Q: The target is the putative HNH nuclease YajD from Bacillota: MLKSCAYCGGIHKHGQRCPSKPAATKKTTYIDRFRWSRAWKSKRAYIADRDKHLCQVCLRNLHNTQIQYNFIDLEVHHIEPIADAWDKRLDDDNLISLCRYHHELAEKGLITKDKLKNIIRESTPGVLD

The starting design is a 67-residue minibinder: NQQENENESEAEYQRRIEAKGMAQLIEMLMEALARALAAGISPKDNPKVRQIAKYLLPTAKIFLARQ

Backbone model:
Amino acid sequence: MLKSCAYCGGIHKHGQRCPSKPAATKKTTYIDRFRWSRAWKSKRAYIADRDKHLCQVCLRNLHNTQIQYNFIDLEVHHIEPIADAWDKRLDDDNLISLCRYHHELAEKGLITKDKLKNIIRESTPGVLD
Amino acid sequence: NQQENENESEAEYQRRIEAKGMAQLIEMLMEALARALAAGISPKDNPKVRQIAKYLLPTAKIFLARQ
Repeated sequence: MLKSCAYCGGIHKHGQRCPSKPAATKKTTYIDRFRWSRAWKSKRAYIADRDKHLCQVCLRNLHNTQIQYNFIDLEVHHIEPIADAWDKRLDDDNLISLCRYHHELAEKGLITKDKLKNIIRESTPGVLD
Repeated sequence: NQQENENESEAEYQRRIEAKGMAQLIEMLMEALARALAAGISPKDNPKVRQIAKYLLPTAKIFLARQ
């Protein structure tokens, strides 16, 4: 008999181990709880406002930017990942608004952490120039 | 204002942030227009006006399509 799977959203035979279940770790679990938290939701909205609701890499025409003033698919990215720096998970200087494309480049290391930190250390870079 | 979204879905959050981004772009355009008028120059001759206007319509089309 086939059953819906709570881990992947797919359908498996009853009793079949879901391939996605072994991928779940303790770090993934507490990171999920953090991302659901009121503290995170409040902080991400604050950071989006700080960044004027624009991708900060696009704003500076870096890394193949197509639209300089880009607010589409905006995400707040942790420069130091939560798993690597739990104590910095809510630090304003560890958080930056990126579009999905630049968020993926940052996760792949194609935009360096130092570059992103330098962007945040600049005050209001060129948004209202 | 960050407190208005306590029971907000992820989709609702995304719409709110994108609406604020659209508003930010409009505000930047209005400021550039006001500066051009105050300086007595045609808005078409203001580089910031041209720069923002270049992206305004394409970005607005994307924004509307995502509603």

How does it sit?

A: Every structure and outcome here is computed, not measured. The binder's first helix lays Ile17 against target His53 and Leu74, and Met22 and Leu25 against target Phe71 and Tyr69, respectively. Its second helix covers the target loop from Ile67 to Asp73. Binder Glu6, Glu10 and Arg66 form salt bridges with target Arg38, Arg44 and Asp73.

Q: What does Q3N+Q24L+A60S do?

A: It comes out far behind the start in the prediction. Binder Leu24 keeps glutamine's contact with target Lys52 and adds target Leu54, while positions 3 and 60 have no stable contact before or after. The contacts do not explain the loss.

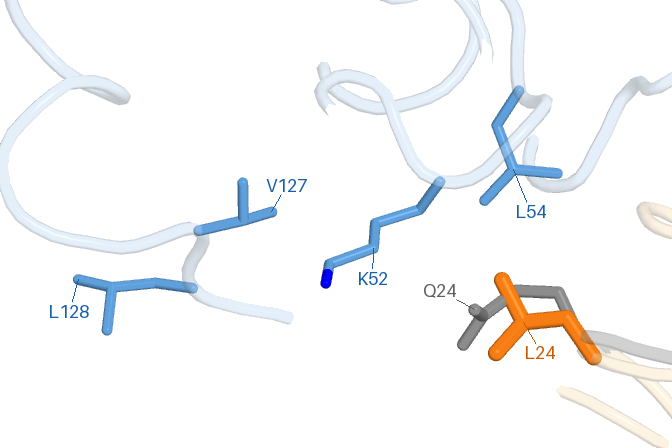
Q24L, with the old side chain gray, the new one orange, and target Lys52, Leu54, Val127 and Leu128 blue. Each close-up shows one of several predicted models, with close polar atoms joined by dashes; the discussion ignores those that don't recur across predictions.

Q: And Q24L+K48I?

A: Predicted affinity falls relative to the start. Binder Leu24 rests against target Lys52 and His53, but binder Ile17 loses that histidine. K48I removes glancing contacts with target Tyr69 and Asp129. Either mutation could be responsible.

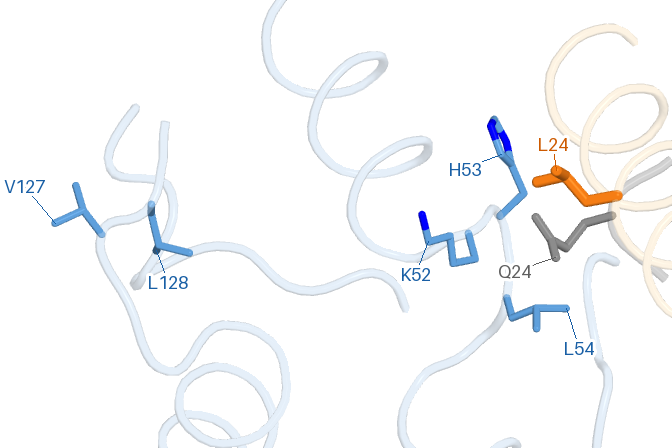
Q24L beside target Lys52, His53, Leu54, Val127 and Leu128.

Q: What about Y55D+T59G, in the second helix?

A: This is expected to be a much stronger binder, and it becomes the incumbent, the design that new mutations build on. Binder Tyr55 lies against target Ile67, Gln68 and Tyr69, whereas Asp55 hydrogen-bonds to the backbone of the latter two. Gly59 only grazes target Phe71, where threonine rested. Binder Leu25 gains that ring, though binder Gln51 loses its hydrogen bonds. Smaller side chains may let the loop settle against the helix, but neither mutation can be credited alone.

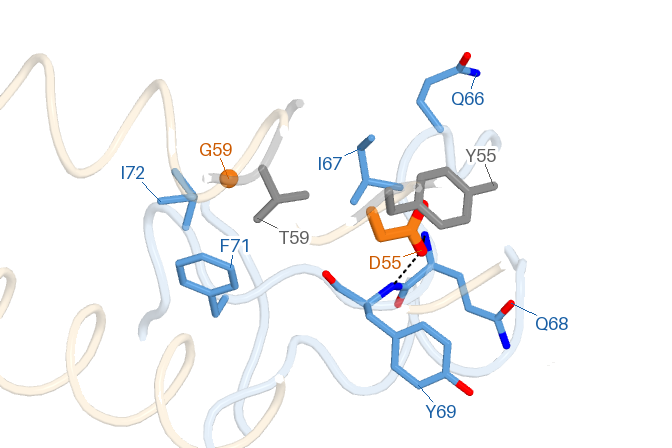
Y55D+T59G with target Ile67, Gln68, Tyr69 and Phe71.

Q: How does E4P+L25I compare?

A: It is about level by the score, so the incumbent stays. In the binder's opening loop, Pro4 keeps target Lys41 and adds target Ser42. Ile25 meets target Leu54, Tyr69 and Phe71 just as leucine does, suggesting that this hydrophobic patch accepts either shape.

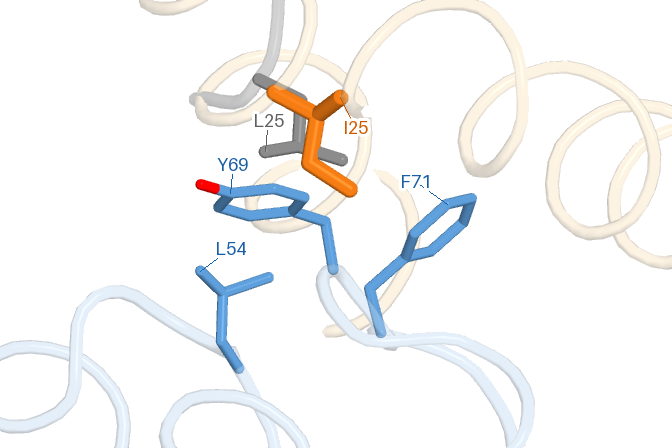
L25I among target Leu54, Tyr69 and Phe71.

Q: What happens with I17Y+D55P?

A: The pair is predicted to impair binding. Binder Tyr17 trades target Leu74 for target Ala45, Pro55 loses aspartate's hydrogen bonds to the loop backbone, and the binder shifts. Proline's side chain cannot form those bonds and may also strain the helix.

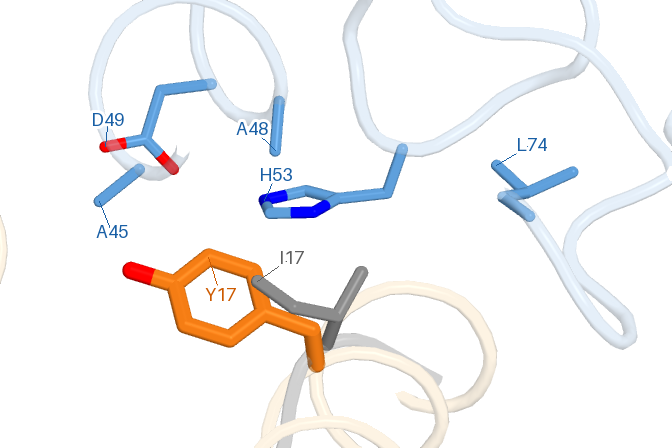
I17Y near target Ala45, Ala48, His53 and Leu74.

Q: And E18M+G21Y+M22I, in the first helix?

A: It is far inferior by the score. The variant cannot be placed reliably, so its contacts are unknown. In the incumbent, Glu18 hydrogen-bonds to the backbone of target Asp73, Met22 leans on target Phe71, and Gly21 skims target His53 and Phe71. Losing that bond or crowding in a tyrosine could disrupt the fit.

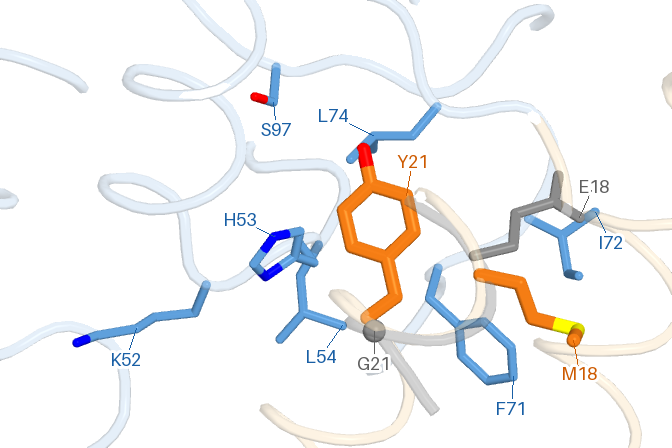
E18M+G21Y overlaid on the earlier design's pose, near target His53, Phe71 and Ile72.

Q: What does Q14K+E18F+D55W give?

A: Predicted affinity falls sharply, again without a trustworthy placement. All three original residues hydrogen-bond to target backbone: binder Gln14 to target Leu74, Glu18 to target Asp73, and Asp55 to target Gln68 and Tyr69. Replacing them together plausibly removes the anchors that align the helices.

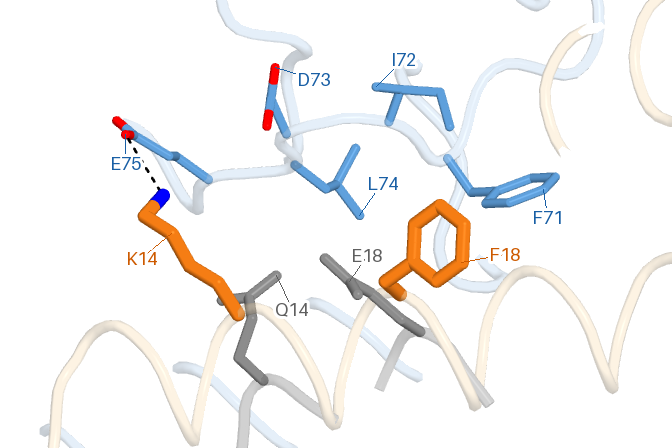
Q14K+E18F beside the target stretch from Phe71 to Glu75.

Q: How about Q14R+I17M+K48E?

A: It is expected to be a much weaker binder, and it sits differently. Binder position 14 swaps its bond to target Leu74 for contact with target Ile67. Position 17 leaves target Ala48, His53 and Leu74 for target Phe71 and Ile72, and position 48 stops brushing target Tyr69. The longer side chains at 14 and 17 may not fit the original arrangement.

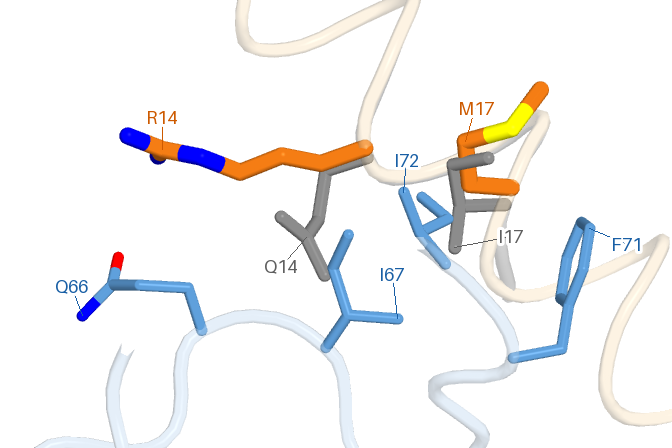
Q14R+I17M near target Ile67, Phe71 and Ile72, with the old binder overlaid on the new pose.

Q: And the trial with Y13W+E18Y+G21N?

A: It comes out behind in the prediction. Binder Trp13 stays on target Arg44, and Asn21 gains hydrogen bonds to target His53 and the backbone of target Phe71. However, Tyr18 lacks the bond to target Asp73, the binder shifts, and its Ile17 loses its packing. The new bonds apparently do not repay those losses.

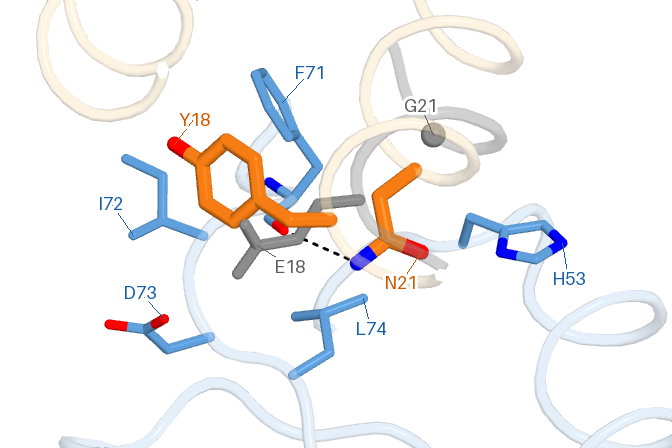
E18Y+G21N with target His53, Phe71, Ile72 and Asp73.

Q: What does E4D+M22R do?

A: It is inferior by the score. The shorter binder Asp4 no longer holds target Lys41. Arg22 still meets target Phe71, but puts a charge where methionine offered a nonpolar surface. Either change may contribute.

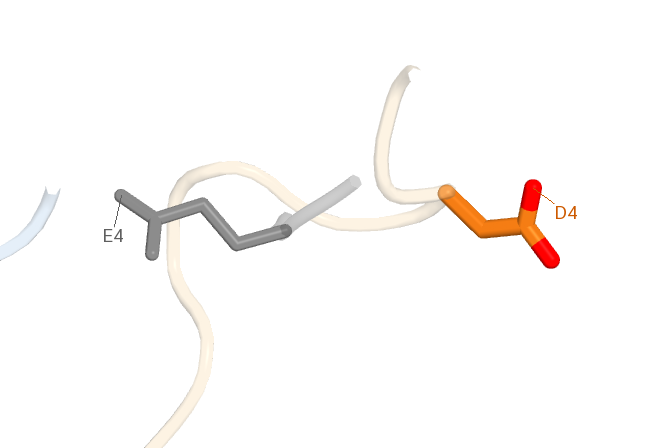
E4D, with the old binder overlaid on the new pose and no target residue near enough to draw.

Q: What about Q24L+P58A+R66K?

A: This is predicted to improve binding and becomes the incumbent. Binder Leu24 reaches target His53 as well as Lys52, and binder Ile17 gains a backbone hydrogen bond to that histidine. Lys66 preserves the salt bridge with target Asp73. Ala58, like proline, only brushes target Ile67, but may make a steadier helix. Since Q24L also appears in two losing trials, its companions may matter, though none is isolated.

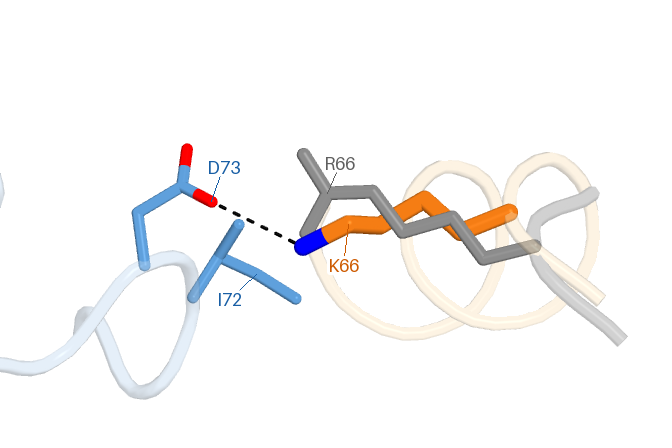
R66K beside target Ile72 and Asp73.

Q: How does G59T+K66R fare?

A: Predicted affinity drops steeply. The binder shifts, neither restored residue holds a stable contact, and the salt bridge to target Asp73 disappears. Arginine makes that bridge in earlier designs, so suspicion falls on threonine's added bulk in this setting, although that is an inference.

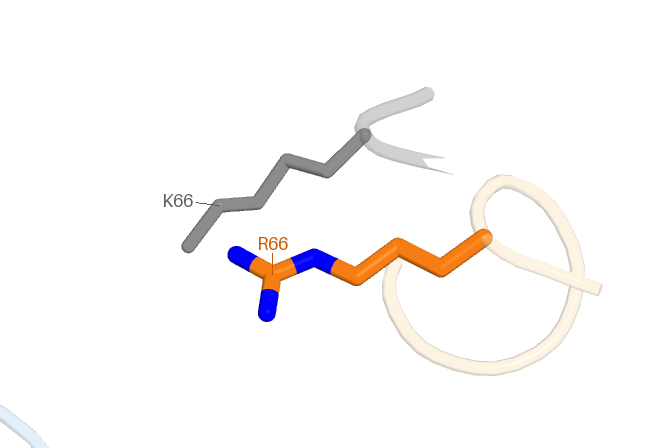
K66R, with the old binder superimposed on the new pose and no target residue within drawing range.

Q: And Q2N+I17K?

A: It lands far behind the incumbent in the prediction. Binder position 2 has no lasting contact either way. Lys17 hydrogen-bonds to the backbone of target Leu74, but gives up isoleucine's packing on target His53 and Leu74 and the bond to that histidine. A charge at this hydrophobic contact is the likely cost.

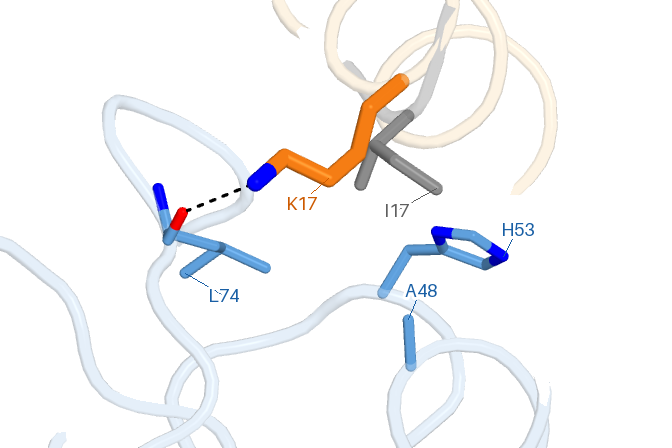
I17K among target Ala48, His53 and Leu74.

Q: What comes of K48A+D55H?

A: It is expected to be a weaker binder. Binder His55 keeps the bonds to the backbone of target Gln68 and Tyr69, while Ala48 loses a faint touch on target Tyr69, and Ile17 loses its bond to target His53. The contacts give no clear cause, but keeping the loop bonds seems insufficient by itself.

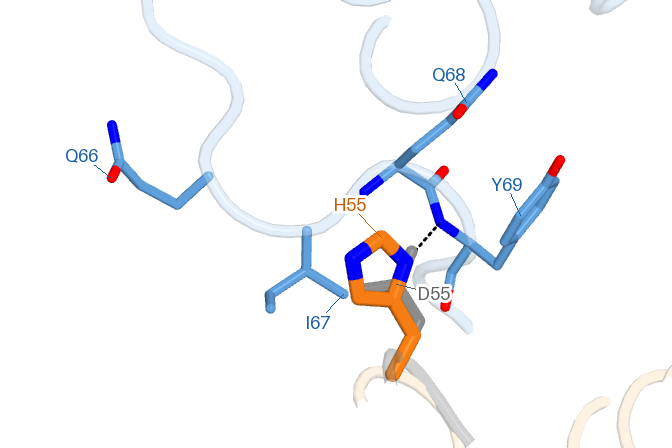
D55H along target Gln66, Ile67, Gln68 and Tyr69.

Q: How about E10D+Y13N+L24H?

A: The combination is predicted to impair binding. Binder Asp10 loses the salt bridge with target Arg44, and Asn13 hardly reaches the same arginine, which tyrosine lay against. His24 keeps target Lys52 but loses target His53. Side-chain length probably matters at 10 and 13.

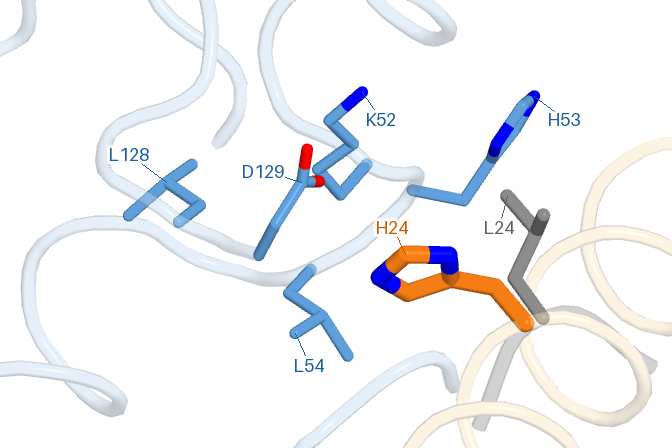
L24H near target Lys52, His53 and Leu54.

Q: And E10L+L24I+L25F?

A: By the score, it is greatly inferior. Binder Leu10 cannot form the salt bridge with target Arg44, and Ile24 loses target Lys52. Phe25 still meets target Tyr69 and Phe71, but binder Gln14 loses its bond to target Leu74. The damage may be spread along the helix.

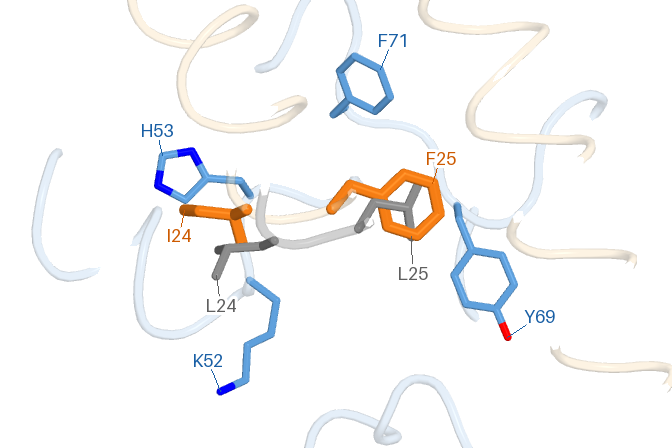
L24I+L25F with target Lys52, His53, Tyr69 and Phe71.

Q: What does Y13L+E31W+K66D do?

A: Predicted affinity falls. Binder Leu13 keeps target Arg44 and adds target Lys41, while position 31 stays off the interface. Asp66 loses the salt bridge with target Asp73, as expected of a like charge, and binder Ile17 stops packing against target His53. The charge reversal is a plausible cause.

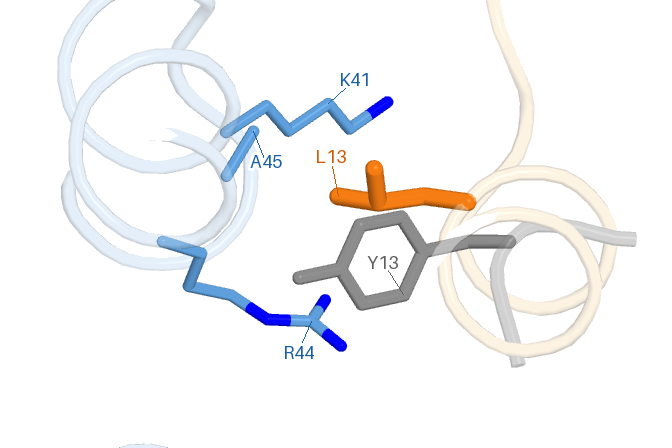
Y13L beside target Lys41, Arg44 and Ala45.

Q: Which design is best overall?

A: The incumbent carrying Q24L+Y55D+P58A+T59G+R66K, which has a confidently modelled interface and is expected to be a much stronger binder than the start. Its sequence is: NQQENENESEAEYQRRIEAKGMALLIEMLMEALARALAAGISPKDNPKVRQIAKDLLAGAKIFLAKQ

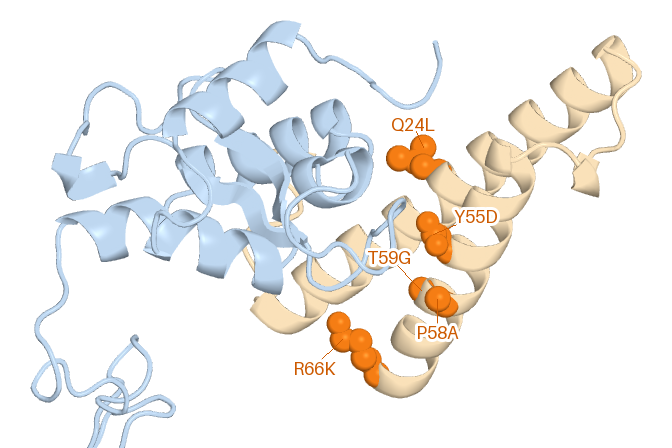
The whole final complex, with the target pale blue, the binder pale orange and side chains that differ from the start as orange spheres.

Q: What does this target want from a binder?

A: The predictions favor polar side chains that bond to exposed target backbone: binder Asp55 to target Gln68 and Tyr69, Glu18 to target Asp73, and Gln14 to target Leu74. Around these they favor nonpolar packing, with binder Ile17 and Leu24 on target His53, Met22 on target Phe71, and leucine or isoleucine at 25 against target Tyr69 and Phe71. They also favor small residues at binder positions 21, 58 and 59, Glu10 and Tyr13 facing target Arg44, and a positive charge at 66 for target Asp73.

Because the mutations come in groups, each preference is an inference. With that caution, the predictions argue against a charge at binder position 17, added bulk at 21 or 59, an acid at 66, and trading the backbone-bonding residues for hydrophobic ones.